Student: The target is a cupredoxin domain-containing protein from a Geodermatophilaceae bacterium, and the starting design is a 79-residue minibinder.

Target: MLVGCGGGGGEDTGGDDGEAAGTITIADFAYGEPLTVAPEALIRVVNEDSASHDVDATDGTSFNTDLLGQGEELTFNAPSEEGTYDFTCSEHPQMSGQLIVAA

Starting design: DNYYYHLYLKISKIIRRFMLQLVEGKSDKLRIIVEDFLDFQLKNYKKYKKENGGKISKKYVIYFLIFNIIFISIIILLL

Predicted structure:
């Protein structure tokens, strides 16, 4: 009954256990340098901007998160397939970042 | 996980971008009305989601769509 579905949905859970393999910190309308993580690794996202932001894979399916207001956090799982995944903000398409999945 | 959560995410992001584009370059009053509405909706969505254990019901998605269709219709009449 505690089996979660696979997939890239992000949850605004706040106060994660600290098991994240990496953190995407959103500031100044930017995602920072590409993060490299293992397949299915837990990733934390922190929004420091006053504007709302999310993390949406440009392929439309690999991961899509809730919008985060200022100071909000969430976690999501990296894809199971190795590769480089471009992502953007749904409200600010000029923002771009990369997630690298490699074992 | 929750089918309606993922449906909500996709639909809400499309609607939010559409509304912002709809009032781009229009009067400041109309733009502020839309921005305030979207901010209010995001805050209410977060509260609802937190109170419901992170899950989104089918009913919530239906009412969200109806309410936004009505709001969009009103905004279009005011353009």
């Amino acid at each position: 009954m505690l089996v979660g579905c696979g997939g890239g949905g992000g949850e605004d859970t706040g106060g994660d256990d600290g098991e994240a393999a990496g953190t995407i910190t959103i500031a100044d309308f930017a995602y920072g340098e590409p993060l490299t993580v293992a397949p299915e690794a837990l990733i934390r996202v922190v929004n420091e901007d006053s504007a709302s932001h999310d993390v949406d894979a440009t392929d439309g399916t690999s991961f899509n998160t809730d919008l985060l207001g200022q100071g909000e956090e969430l976690t999501f799982n990296a894809p199971s397939e190795e590769g480089t995944y471009d992502f953007t903000c749904s409200e600010h398409p000029q923002m771009s970042g990369q997630l690298i999945v490699a074992a | 996980d929750n089918y309606y959560y993922h449906l909500y995410l996709k639909i809400s992001k499309i609607i939010r971008r559409f509304m912002l584009q709809l009032v781009e370059g229009k009067s400041d009053k109309l733009r502020i009305i839309v921005e305030d509405f979207l901010d209010f909706q995001l805050k209410n969505y977060k509260k609802y989601k937190k109170e419901n254990g992170g899950k989104i019901s089918k009913k919530y998605v239906i009412y969200f769509l109806i309410f936004n269709i009505i709001f969009i219709s009103i905004i279009i009449l005011l353009l």

How does the design sit on the target?

Tutor: Every structure and effect here is predicted, and none is measured. Two binder helices lie against an acidic patch made mostly of loops. On helix 1, K13 forms salt bridges with target D54 and D56, and R16 with target E91. On helix 2, K46 pairs with target E72, and L42 rests on target L67. The binder's Y5, L9, Y45 and K49 surround target D66. This design is our first parent sequence.

Student: What do L42V, K46Y and K49L do on helix 2?

Tutor: Predicted binding is much weaker, with no reliable pose. Valine has less reach toward target L67, and replacing the lysines removes the charges that pair with target E72 and D66. Any of these could contribute.

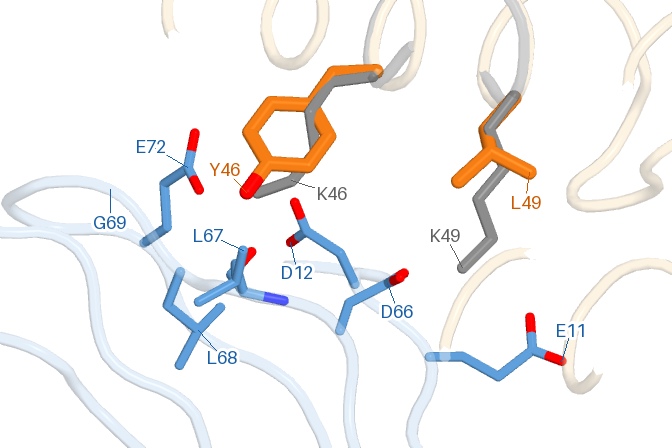
K46Y and K49L are laid onto the parent's pose near target D66, L67 and E72, with old side chains gray, new ones orange and target residues blue. These views use one predicted model apiece and draw its polar contacts as dashes; the text goes by what most predictions agree on, which may be fewer bonds.

Student: And Y5R, R17I and K46I?

Tutor: That variant underperforms badly in silico and cannot be placed with confidence. In the parent sequence, Y5, R17 and K46 hydrogen-bond to the target backbone at G10, S90 and L67, respectively. Isoleucine side chains cannot make such bonds, though the edits' effects are inseparable here.

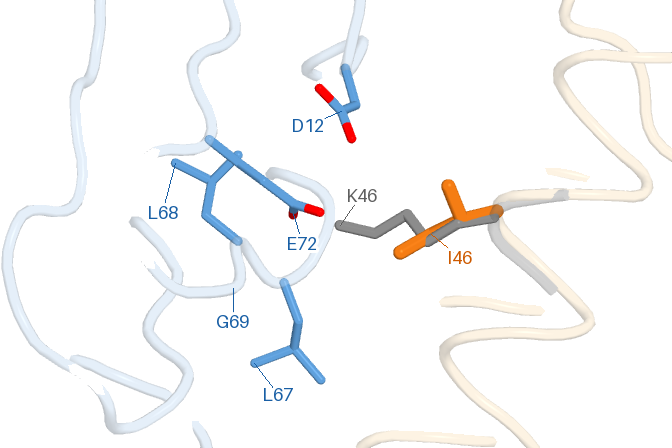
K46I is overlaid on the parent's pose beside target L67 and E72.

Student: How about K13H with R16K, on helix 1?

Tutor: The predicted effect is strongly negative, and the pose is uncertain. Histidine is shorter than lysine and mostly neutral, so it probably serves target D54 and D56 poorly. Lysine at 16 keeps the charge but lacks arginine's broad, flat tip for engaging target E91.

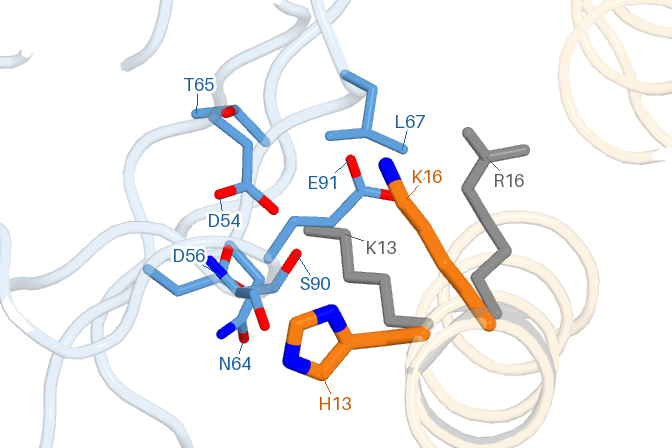
K13H and R16K are superimposed on the parent's pose near target D54, D56 and E91.

Student: What does K46R do alone?

Tutor: It is computed to be unfavorable. Arginine keeps the salt bridge to target E72 and lies against that residue, but loses the hydrogen bond to the target's L67 backbone. Binder Y5 gains a bond to target D66, evidently without compensating. Lysine's shape seems to matter along with its charge.

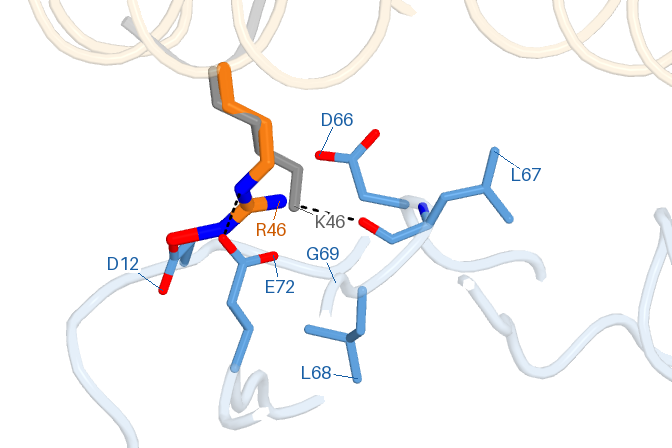
K46R is shown with target L67, G69 and E72.

Student: And R16F?

Tutor: By the model, this variant is far less likely to bind, and no dependable pose emerges. Arginine lies against target L67 and E91 while pairing with the latter's charge. Phenylalanine offers bulk without that pairing, which suggests that a hydrophobic surface is not enough here.

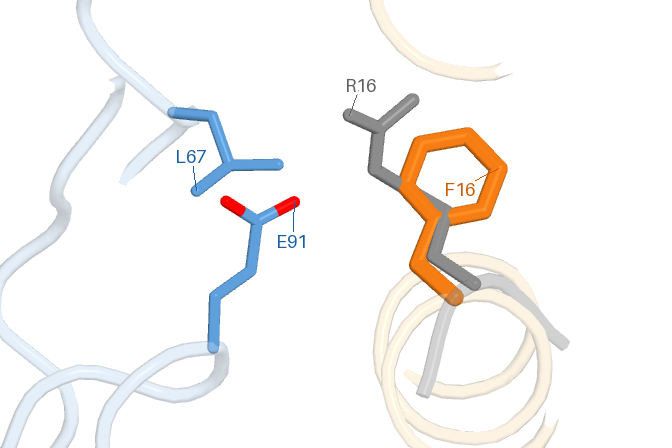
R16F appears with target L67 and E91.

Student: What about R17D with K46H?

Tutor: Predicted binding is far weaker, leaving the placement unresolved. Aspartate brings negative charge toward an acidic target where arginine meets its S90 and P93. Histidine is also unlikely to preserve lysine's salt bridge to target E72.

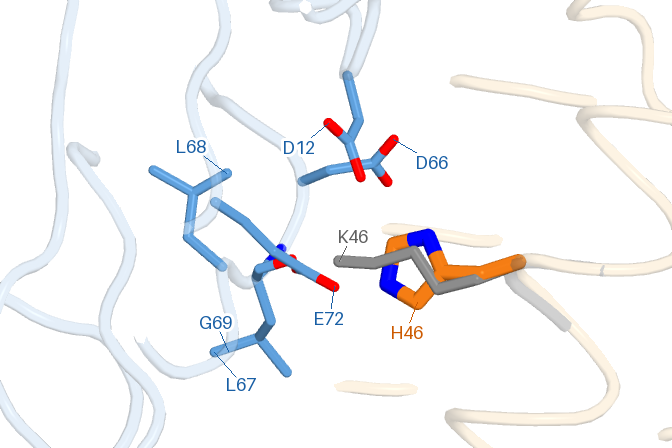
K46H is laid onto the parent's pose near target L67 and E72.

Student: How do L9N and L38F fare?

Tutor: They underperform by a wide margin in silico. L9 lies against target T65 and D66, whereas asparagine hydrogen-bonds to D66 instead. Binder R17 also loses its bond to target S90. Position 38 has no lasting target contact either way, so lost packing at 9 is a plausible cause, though F38 could disturb the binder's fold.

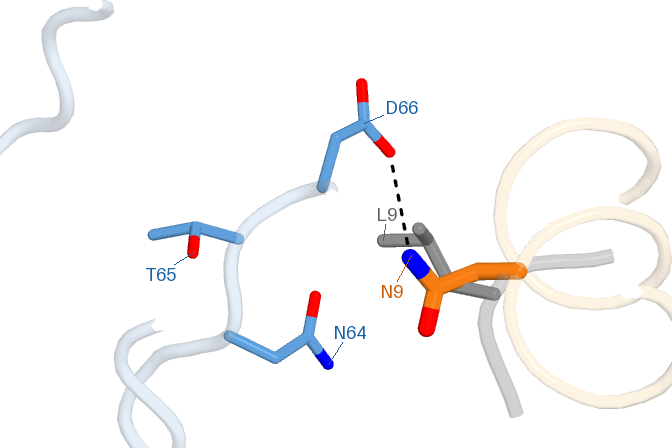
L9N is drawn beside target N64, T65 and D66.

Student: And R17L with L42M?

Tutor: The predicted effect is negative. Methionine still rests on target L67, but leucine at 17 only grazes target S90, giving up the backbone bond there and the contact with P93. Binder K10 gains a bond to the target's G60 backbone. Either edit could be responsible for the decline.

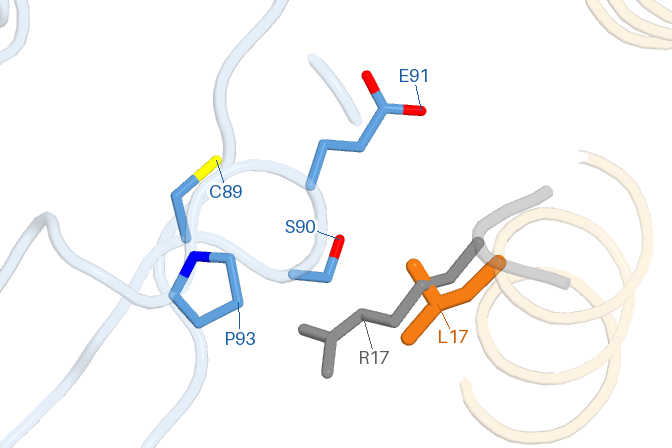
R17L is shown near target S90 and P93.

Student: What happens with Y5E, Y45E and K49F?

Tutor: They are computed to be highly unfavorable, with no trustworthy pose. Both tyrosines lie against target D66, Y45 hydrogen-bonds to it, and K49 pairs with its charge. Putting glutamates beside that aspartate probably replaces packing with repulsion.

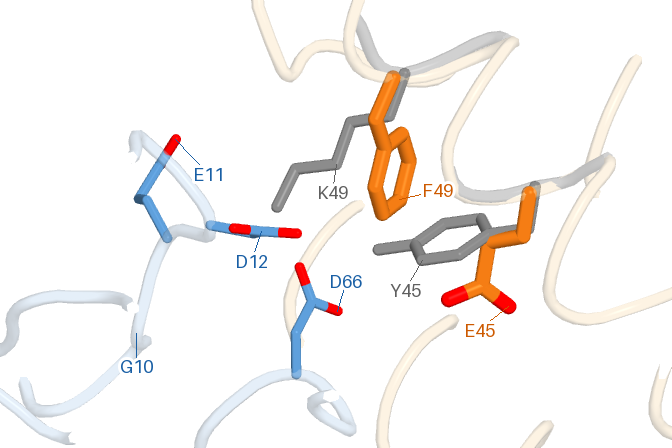
K49F and Y45E are overlaid on the parent's pose near target E11, D12 and D66.

Student: What about N2D and Q41E?

Tutor: Predicted binding is stronger, and this variant becomes the parent sequence. Neither position 2, in a loop, nor 41, on helix 2, contacts the target steadily before or after, so the contacts do not explain the gain. Binder R17 loses its bond to target S90, which suggests that bond is dispensable.

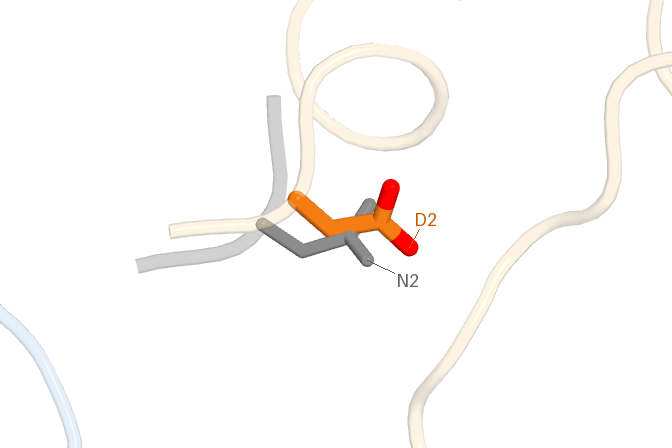
N2D is shown with no target residue close enough to draw.

Student: From there, what do K13R and L20N do?

Tutor: The model makes binding much less likely and finds no convincing pose. K13 reaches target D54, D56 and the T65 backbone, an arrangement that bulkier arginine may not fit. Asparagine also replaces a leucine resting on target E91, so arginine cannot be blamed alone.

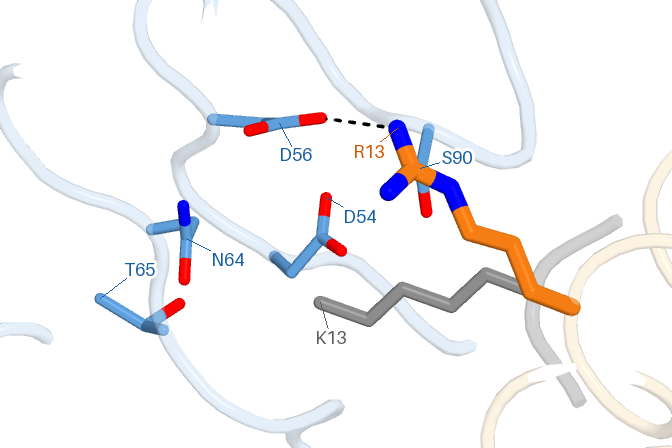
K13R appears with target D54, D56, T65 and S90.

Student: And K49N?

Tutor: It outperforms the parent sequence in silico and is carried forward. The salt bridge to target D66 disappears, and asparagine makes no steady contact. However, binder Y5 now hydrogen-bonds to D66, while binder K13 and K46 settle against target D54 and E72, respectively. The shorter side chain may let the rest of the interface seat better.

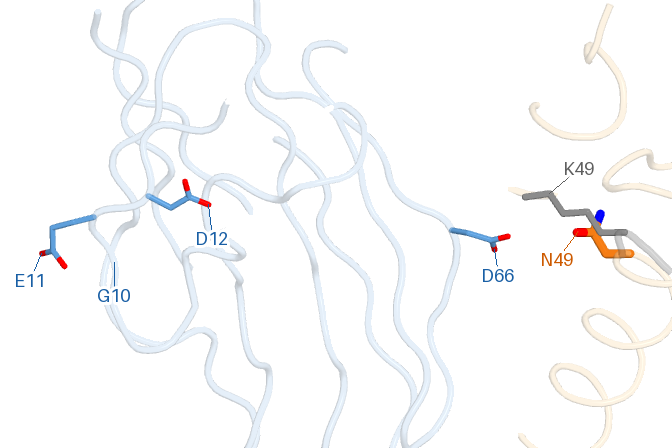
K49N is drawn with target E11, D12 and D66.

Student: How about K13E, R16K and L42V?

Tutor: The predicted effect is sharply negative, and the pose is unresolved. Glutamate at 13 would face target D54 and D56 with a like charge, making repulsion a likely contributor. The other edits may disturb R16's bonds to target S52 and E91 and L42's contact with target L67.

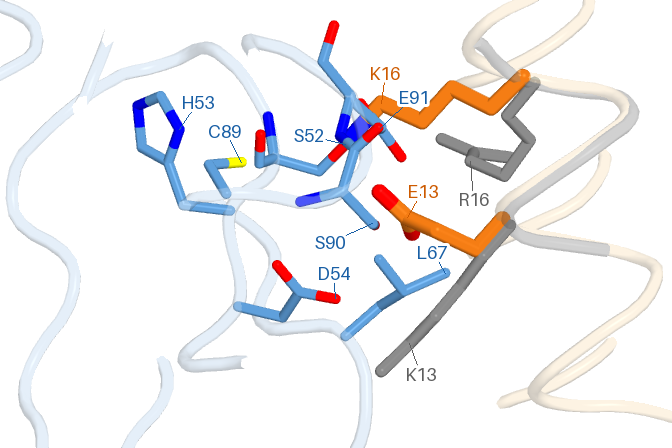
K13E and R16K are laid onto the parent's pose near target S52, D54 and E91.

Student: What of R16N with K46W?

Tutor: Predicted binding is much weaker, without a reliable placement. Neither new residue can form the salt bridges to target E91 and E72. Asparagine also has much less reach than arginine, and tryptophan may crowd the target's L67 loop.

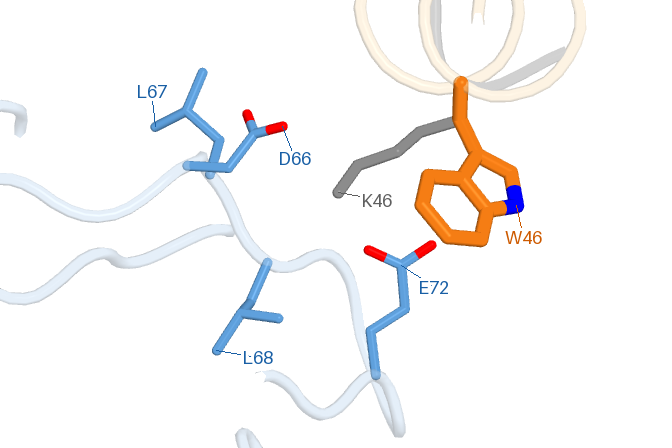
K46W is superimposed on the parent's pose beside target L67 and E72.

Student: And K13L, L42S and K46R?

Tutor: This combination is computed to be very unfavorable, and its pose is in doubt. Leucine cannot pair with target D54 and D56, and serine offers little surface to target L67. K46R is unfavorable alone in the starting design, so each edit may contribute.

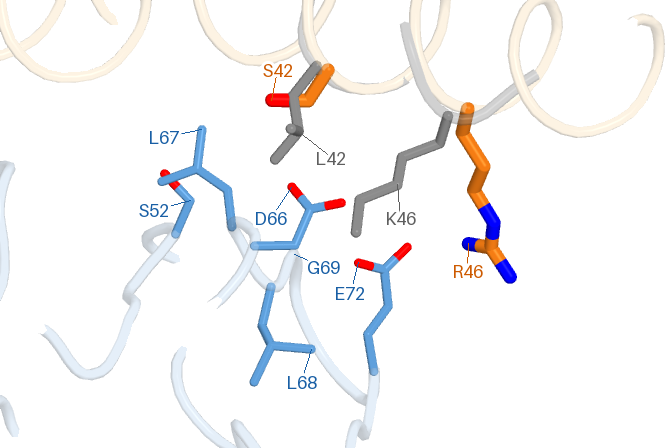
K46R and L42S are overlaid on the parent's pose near target L67 and E72.

Student: What do I11L, K29Y and I76L do?

Tutor: By the model, the variant is more likely to bind, and it becomes the parent sequence. The edits lie on helices 1, 2 and 3, respectively, with no steady target contact before or after. Binder R16 stops resting on target L67, which hardly explains a gain. An effect on the binder's own fold is possible.

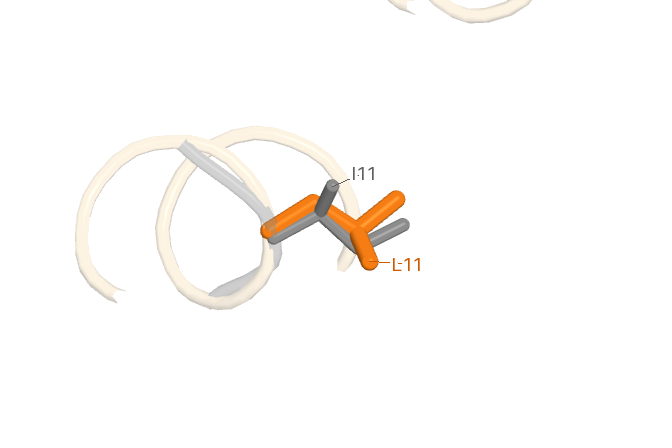
I11L is shown with the old binder laid onto the new pose and no target residue near enough to draw.

Student: How does Y5V with R16F fare?

Tutor: It underperforms severely in silico, and the binder sits differently. Valine loses tyrosine's packing and hydrogen bond with target D66. Phenylalanine only brushes target Q94, in place of arginine's bonds to S52 and E91. This agrees with the result for R16F alone.

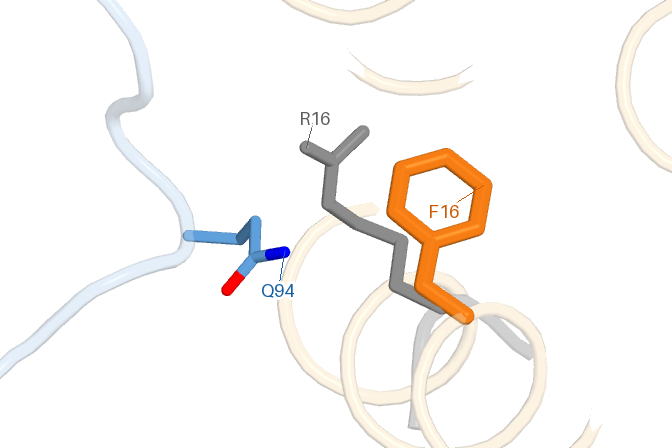
R16F appears near target Q94, with the old binder laid onto the new pose.

Student: What about N49K?

Tutor: Predicted binding is far weaker, so asparagine stays. Where asparagine only skims target D66, lysine restores the salt bridge. Yet binder Y5 loses its bond to D66, and binder K13 loses its packing against target D54 and L67. This largely mirrors K49N, suggesting that the salt bridge costs better contacts elsewhere.

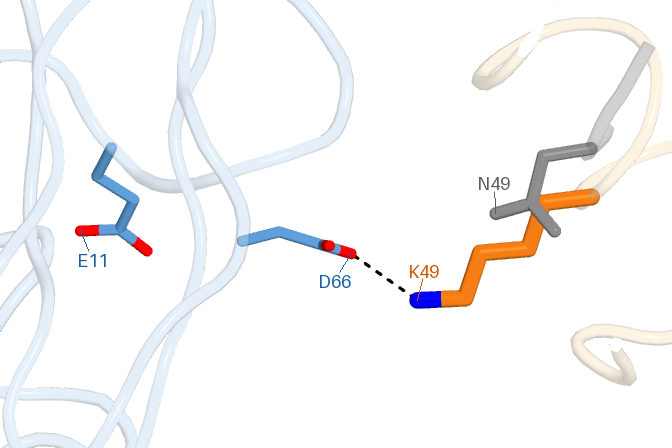
N49K is drawn with target E11 and D66.

Student: And Y45N?

Tutor: The predicted effect is strongly negative. Tyrosine both lies against target D66 and hydrogen-bonds to it, while asparagine makes no lasting contact, probably because it is too short. Binder K13 also loses its packing against target D54.

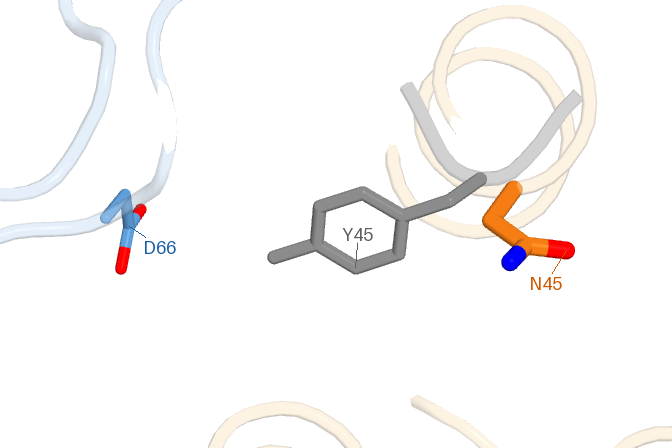
Y45N is shown beside target D66.

Student: Which design is best overall?

Tutor: The one carrying N2D, I11L, K29Y, Q41E, K49N and I76L. Its predicted binding is much stronger than the starting design's, and its interface is modelled with confidence.

Final design: DDYYYHLYLKLSKIIRRFMLQLVEGKSDYLRIIVEDFLDFELKNYKKYNKENGGKISKKYVIYFLIFNIIFISIILLLL

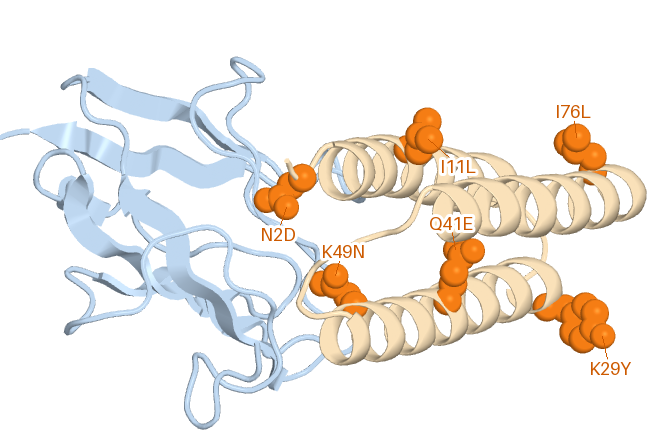
The final complex has the target in pale blue and the binder in pale orange, with side chains that differ from the start as orange spheres.

Student: So what does this target want from a binder?

Tutor: The predictions favor precisely placed positive charges: lysine at 13 for target D54 and D56, arginine at 16 for target E91 and S52, and lysine at 46 for target E72 and the L67 backbone. Around them, they favor tyrosines at 5 and 45 that pack and hydrogen-bond with target D66, and leucines at 9, 20 and 42 against target D66, E91 and L67. Binder R17 stays against target P93. Single edits support R16, Y45 and K46, while the other preferences rest on combined edits.

The predictions disfavor removing or reversing those charges, shrinking the tyrosines, or placing acids beside target D66. Even arginine for lysine is unfavorable at 46. At 49 they prefer small, neutral asparagine to lysine, so an extra salt bridge is best avoided where it appears to unsettle the rest of the interface.